The binder in this study covered a mostly helical patch on a YdhG-like domain-containing protein from Bacteroidota. One helix ran across the patch and ended in a loop, while a stretch from much later in the chain lay alongside it, giving a surface that mixed hydrophobic, small polar and charged side chains. The binder was a 113-residue nanobody. Nothing here was measured: every structure and every effect on binding is a prediction.

Target sequence: MIRIAEDFITNLPPGEKQLVEALRSIVLSCSPAFVEKLSYGVPYYFLHRRVCFIWPASAGAAGIDEGVLLGFCYGNLLSNEQGLLEIDGRKQVYMITIRELSDIKPELFCEIIHEAILVDEGFRKK

Starting nanobody: DVQLQASGGGSVQAGGSLRLSCVASQNFSPYAIFGWYRQVPGSQRERVALIVSTTLFYAGSVEGRFTISRDNAKNSIYLQMNNLKPEDSAVYYCRAMYYPIYWGQGTQVTVSS

Residues are numbered sequentially along each chain, without an antibody numbering scheme. In the starting model, the nanobody's CDR1 loop placed Y31 and I33 against the target's I26, L28 and S29. In CDR2, V52 met target A22 and I26, while L50, T55 and F57 covered target L101, I104 and P106. Framework residues Y37 and R47 made a hydrogen bond and a salt bridge, respectively, to target E107. In CDR3, M97 touched target E107 and C110, and Y98 and Y99 sat around target S29, C30 and P32.

In each round, a script mutated the best nanobody so far, which I call the baseline.

## Round 1: V52L

With V52L in CDR2, the binder was predicted to be a much weaker hit than the baseline. Leucine touched target A22 and I26 just as valine had, while the binder's Y99 lost contact with target P32. The longer side chain may have nudged the nanobody out of position, though the contacts hardly explain so large a drop.

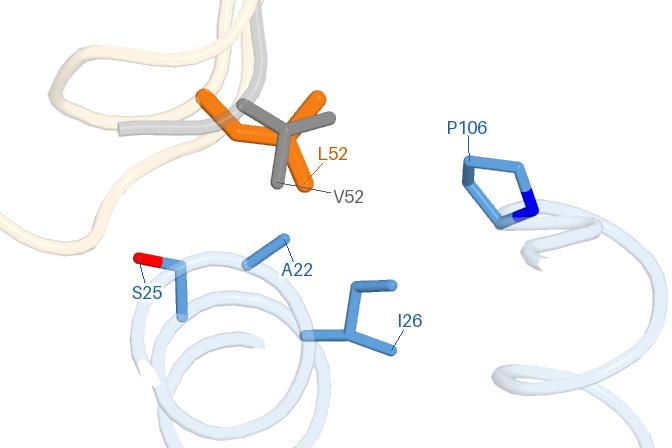
V52L beside target A22, S25, I26 and P106, with the old side chain in gray, the new one in orange and target residues in blue. These views use one predicted model apiece and draw its polar contacts as dashes; some don't hold up in repeat predictions, and the text doesn't count them.

## Round 2: Y31M, I33L, V52M, T55D

Y31M, I33L, V52M and T55D together yielded a far looser predicted binder, with no reliable placement on the target. All four original side chains had touched hydrophobic target residues. Aspartate seemed a poor partner for target L101, but reshaping the other three could have mattered as much.

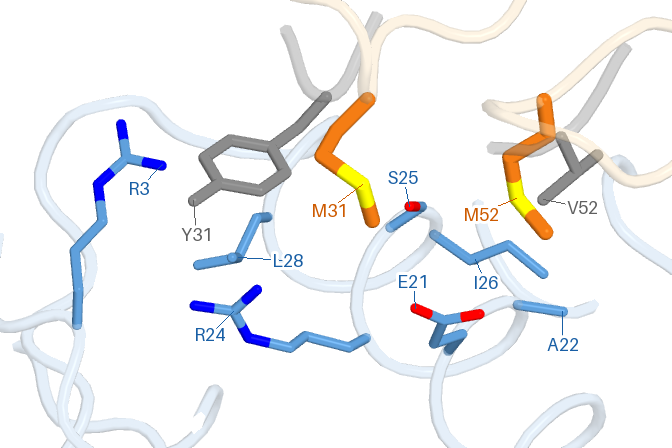
V52M and Y31M laid onto the baseline pose, near target A22, S25, I26 and L28.

## Round 3: Y31V, I33M, S53L, Y99Q

The combination of Y31V, I33M, S53L and Y99Q appeared highly detrimental to predicted binding, and its docking was uncertain. It removed the aromatic rings that had rested on target L28, C30 and P32. It also put leucine where a small serine had grazed target E21 and S25, possibly crowding the helix.

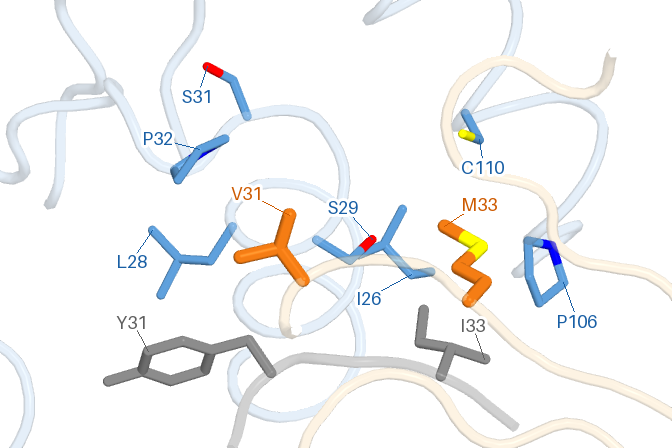
I33M and Y31V with target I26, L28, S29 and P32.

## Round 4: Y31G, S53R, F57D, Y99N

Versus the baseline, the Y31G, S53R, F57D and Y99N variant was probably the weaker binder by far, and the model could not settle on a complex. Three aromatic side chains disappeared at once, including the one covering target I104 and P106. Arginine might in principle have paired with target E21, but nothing showed that it did.

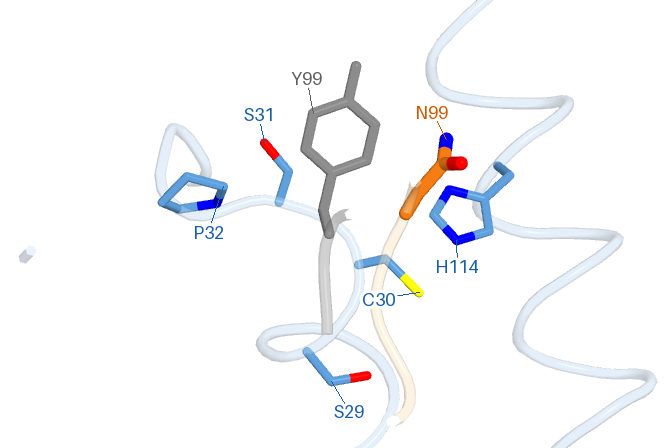
Y99N laid onto the baseline pose, beside target S29, C30 and P32.

## Round 5: Y31N, T55V

Carrying Y31N and T55V, the binder was a much weaker predicted hit. Asparagine still touched target L28, and valine kept target L101 while adding Q18. At target E107, the binder's R47 gained packing and M97 lost it. These modest shifts did not explain the result, although a small amide plausibly covers a leucine less well than a ring does.

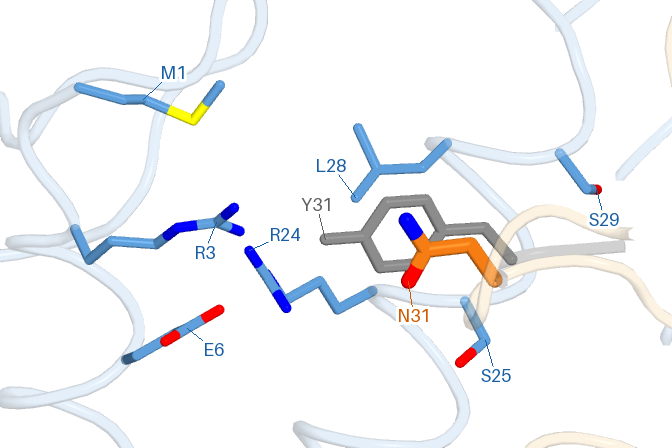
Y31N with target R24, S25, L28 and S29.

## Round 6: V52I, Y99D

V52I and Y99D, applied to the baseline, yielded a looser binder in the prediction. Isoleucine kept target A22 and I26 and reached P106, but the binder's F57 came away from target I104 and P106. Aspartate lost all of the tyrosine's contacts, including a backbone-to-backbone hydrogen bond with target S29. Even a backbone bond can depend on how a side chain seats its loop.

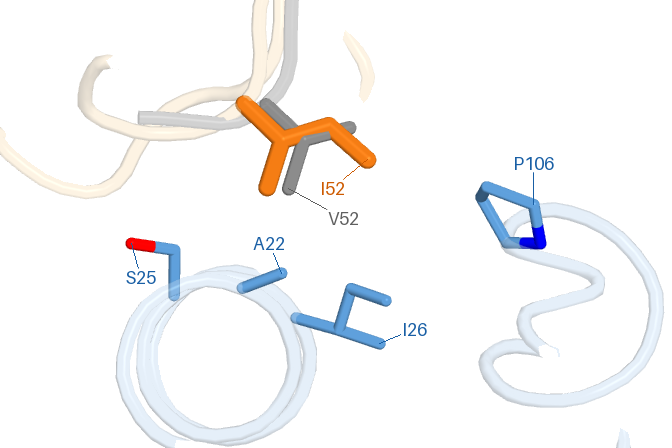
V52I among target A22, S25, I26 and P106.

## Round 7: Y31N, A32S, T55I, L56I

Y31N, A32S, T55I and L56I appeared detrimental to computed binding. Positions 32 and 56 had no lasting target contact before or after. Asparagine again met target L28, and isoleucine at 55 touched target Q18 and L101. Y31N, shared with round 5, was a suspect, but both rounds also changed position 55.

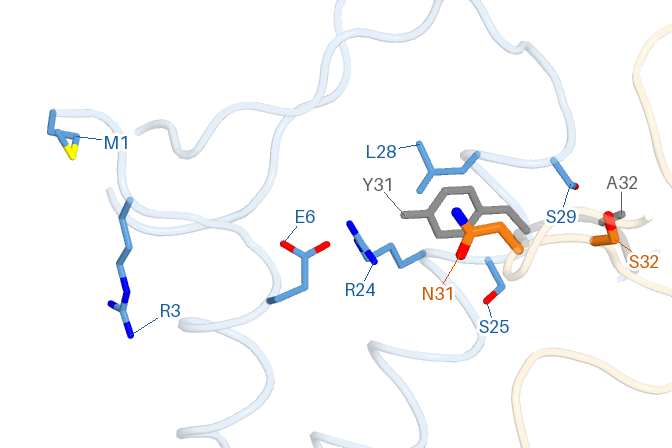
Y31N and A32S near target R24, S25, L28 and S29.

## Round 8: T55P, F57M, Y98R, Y99L

Against the baseline, the T55P, F57M, Y98R and Y99L variant was predicted to bind far more weakly, and no dependable binding mode emerged. Proline could have distorted CDR2 beside target L101. The other mutations took rings away from target I104 and P106 on one side and S29, C30 and P32 on the other, so no single cause stood out.

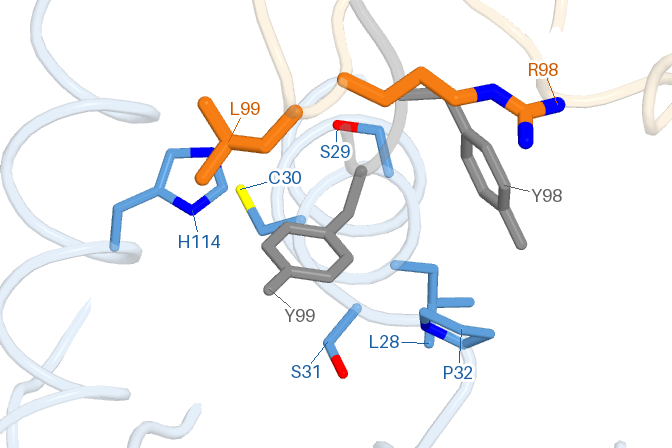
Y99L and Y98R laid onto the baseline pose, near target L28, S29, C30 and P32.

## Round 9: P30S, Y98F

The binder with P30S and Y98F was a weaker hit in the model. Position 30 made no stable target contact either way. The ring at 98 left target S29 for P106, E107 and C110, and the binder's M97 lost the latter two. Its I33 gained target S25, but Y31 let go of target L28. Removing a hydroxyl, or a loop-stiffening proline, apparently rearranged the interface.

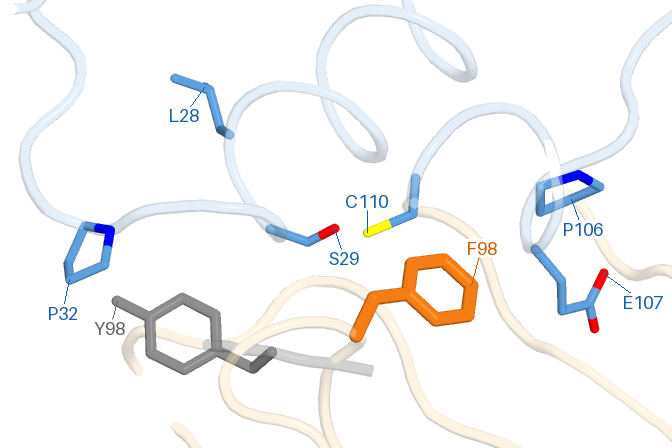
Y98F with target L28, S29, P106, E107 and C110.

## Round 10: Y98W, Y99K

Y98W and Y99K yielded a binder expected to hold the target more loosely. Tryptophan kept target S29 and added P32. Lysine, however, only brushed target S29, C30 and H114, and the backbone hydrogen bond was gone. As in round 6, a charged residue at 99 accompanied the loss of that bond.

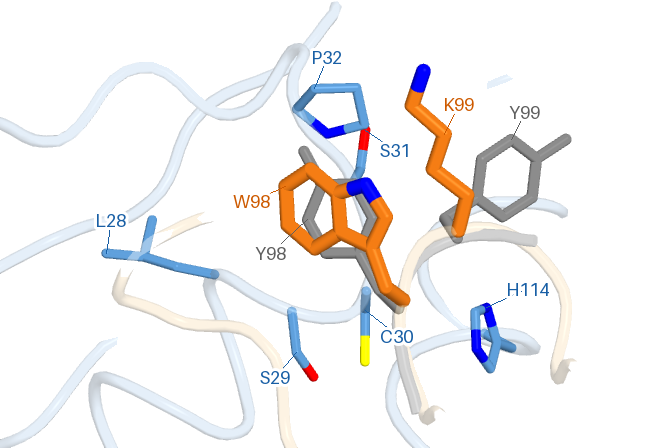
Y99K and Y98W around target S29, C30, P32 and H114.

## Round 11: Y31L, L50F, S53L, T55H

Y31L, L50F, S53L and T55H appeared very damaging to predicted binding, leaving no trustworthy pose. The three CDR2 mutations all added bulk, facing target P106, E21 and S25, and L101. Overcrowding was a plausible cause, although the ring on target L28 was also lost.

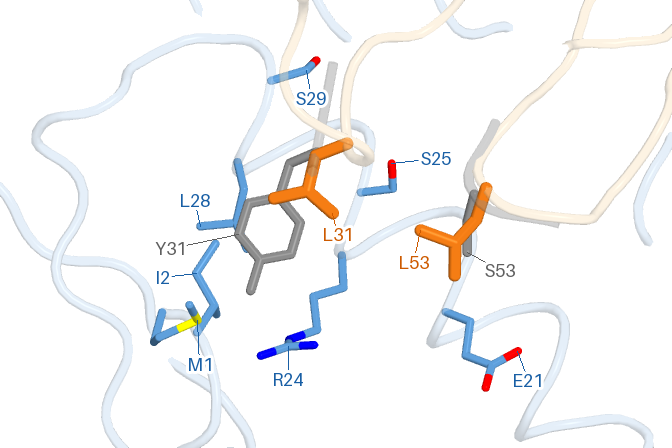
Y31L and S53L near target E21, R24, S25 and L28.

## Round 12: F57E

Relative to the baseline, the F57E variant was probably a much weaker binder, and the model could no longer place it convincingly. Here one mutation was responsible. Phenylalanine had lain on target I104 and P106, whose hydrocarbon side chains offer a carboxylate nothing in return for the water it must shed. That suggested a need for hydrophobic cover at this spot.

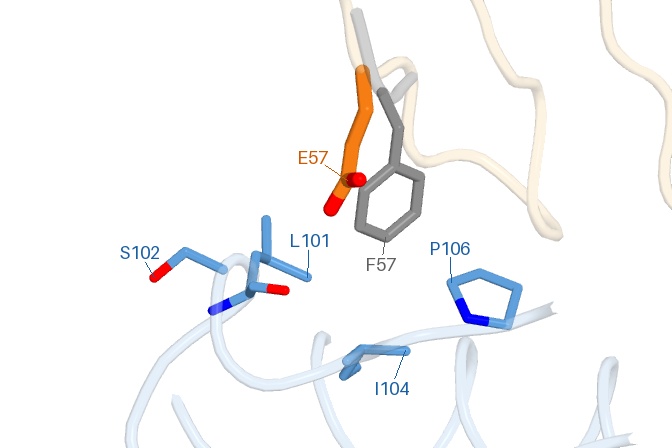
F57E with target L101, S102, I104 and P106.

## Round 13: Y31H, M97A

With Y31H and M97A, the binder was predicted to be a stronger hit, and it became the baseline. Histidine kept the contact with target L28 and both packed against and hydrogen-bonded to target S25, as suits a compact ring with polar nitrogens. Alanine gave up methionine's contacts with target E107 and C110 and just skimmed S29, while the binder's Y98 gained target P32. The new bond or a roomier CDR3 could have been responsible.

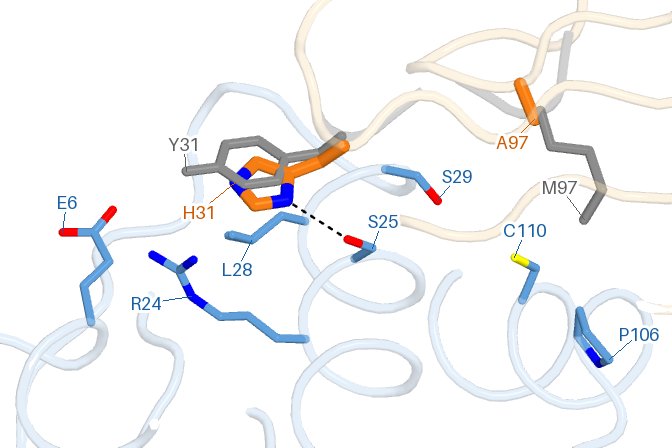
Y31H and M97A with target S25, L28, S29, P106 and C110.

## Round 14: F34L

F34L, applied to the new baseline, yielded a tighter predicted binder and was carried forward. Neither side chain at this CDR1 position made a lasting target contact, so the contacts offered no explanation. Leucine may have altered the nanobody's own packing and with it the presentation of neighboring I33.

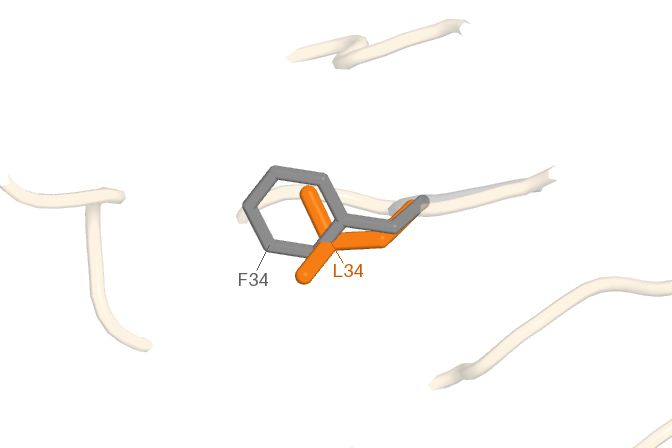
F34L, with no target residue close enough to be drawn.

## Round 15: L50K

L50K appeared strongly detrimental to modelled binding, and the binder's position became uncertain. Leucine had packed against target P106. Although target E107 lay next door as a possible salt-bridge partner, a charged side chain was evidently no substitute, probably because this site favors nonpolar contact.

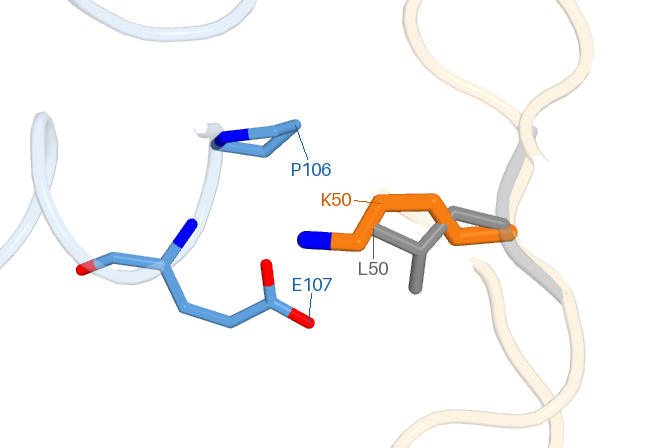
L50K laid onto the baseline pose, beside target P106 and E107.

## Round 16: S29H, S53A, T55V, Y99G

Versus the baseline, the S29H, S53A, T55V and Y99G variant was probably the stronger binder, and all four mutations were kept. The binder's position 29 stayed clear of the target. Alanine packed on target E21, which serine had only grazed. Valine retained target L101 and replaced the hydrogen bond that threonine had been making to target Q18 with packing.

Glycine surrendered the tyrosine's contacts, by then with target C30 and H114, yet preserved the backbone hydrogen bond to target S29, and the binder's Y98 gained target L28. The ring at 99 was thus dispensable in this setting. T55V had also been in round 5's weaker variant, a reminder that a group's outcome cannot be assigned to each member.

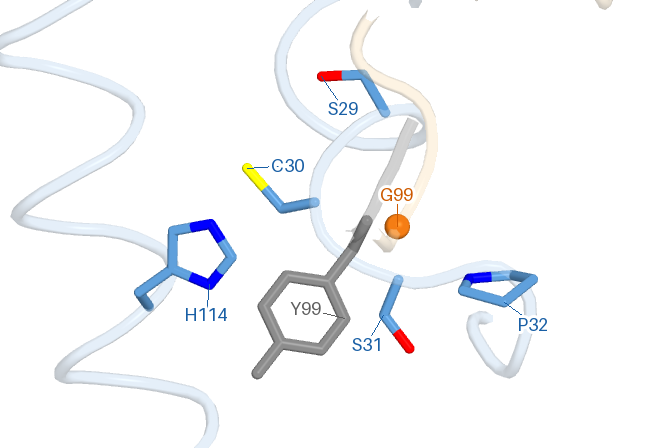
Y99G beside target S29, C30, P32 and H114.

## Round 17: T54V, F57L

The binder with T54V and F57L was a comparable hit in the prediction, so the baseline stayed. Valine packed on target Q18 and E21, which threonine had scarcely reached, and the binder's V55 added target A22. Leucine covered target I104 and P106 as phenylalanine had. Set beside F57E, this suggested that hydrophobicity mattered more than aromaticity at 57, although the two mutations could have offset each other.

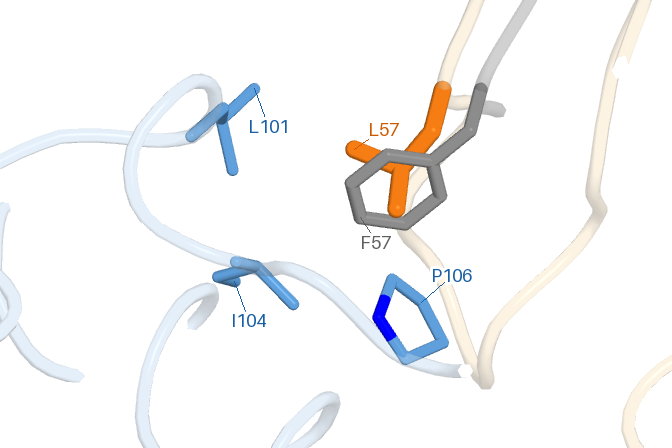
F57L with target L101, I104 and P106.

## Round 18: I33A

I33A yielded a far looser binder in the model. Isoleucine had spanned target S25, I26 and S29, whereas alanine managed only a faint touch on S29. The binder's V52 and V55 picked up target S25 and A22, respectively, without making up the loss. The branched side chain had probably filled a space against the helix that a methyl group could not.

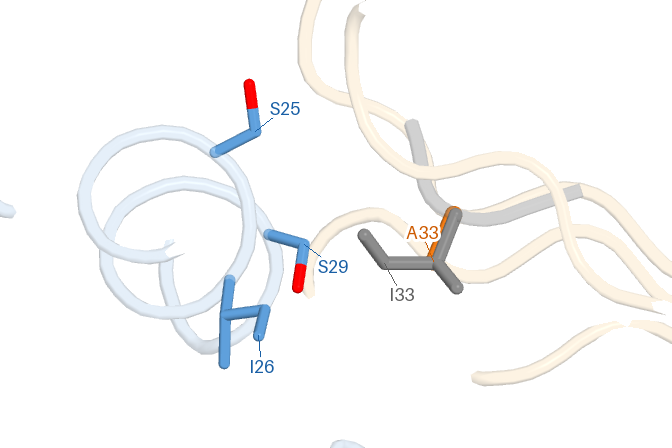
I33A facing target S25, I26 and S29.

## What this target wants

The best design was the one from round 16, carrying S29H, Y31H, F34L, S53A, T55V, M97A and Y99G. It was predicted to bind far better than the starting nanobody, with a confidently modelled interface.

Final nanobody: DVQLQASGGGSVQAGGSLRLSCVASQNFHPHAILGWYRQVPGSQRERVALIVATVLFYAGSVEGRFTISRDNAKNSIYLQMNNLKPEDSAVYYCRAAYGPIYWGQGTQVTVSS

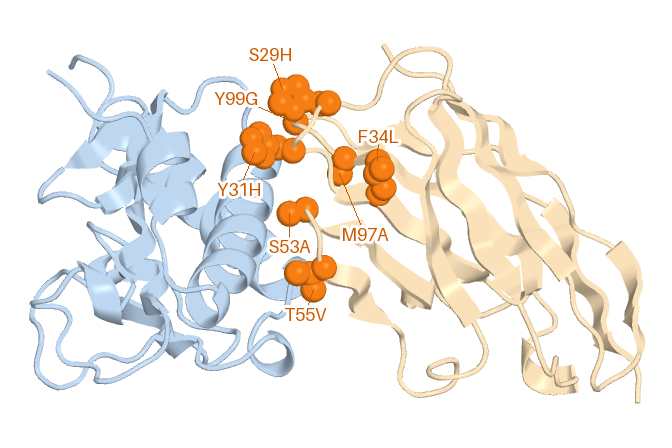
The final complex, with the target in pale blue, the binder in pale orange and side chains that differ from the start as orange spheres.

The predictions favored a closely fitted hydrophobic center: the binder's I33 against target S25, I26 and S29, V52 against A22 and I26, L50 on P106, and phenylalanine, or perhaps leucine, at 57 on I104 and P106. Single mutations gave the clearest evidence here, and also favored leucine at 34, away from the interface.

Around that center, the favored design placed the binder's H31 on target R24, S25 and L28, A53 on E21, V55 on Q18 and L101, and Y98 on L28, S29 and P32, with small residues at 97 and 99. These choices were only tested in groups. Its polar anchors were hydrogen bonds from H31 to target S25 and from the G99 backbone to target S29, plus the framework's Y37 and R47 on target E107, a pair that was never varied.

The predictions argued against shrinking I33, lengthening V52, or putting lysine at 50 or glutamate at 57. With less certainty, they also disfavored bulky residues at 53 and charged residues at 99 that cost the backbone hydrogen bond.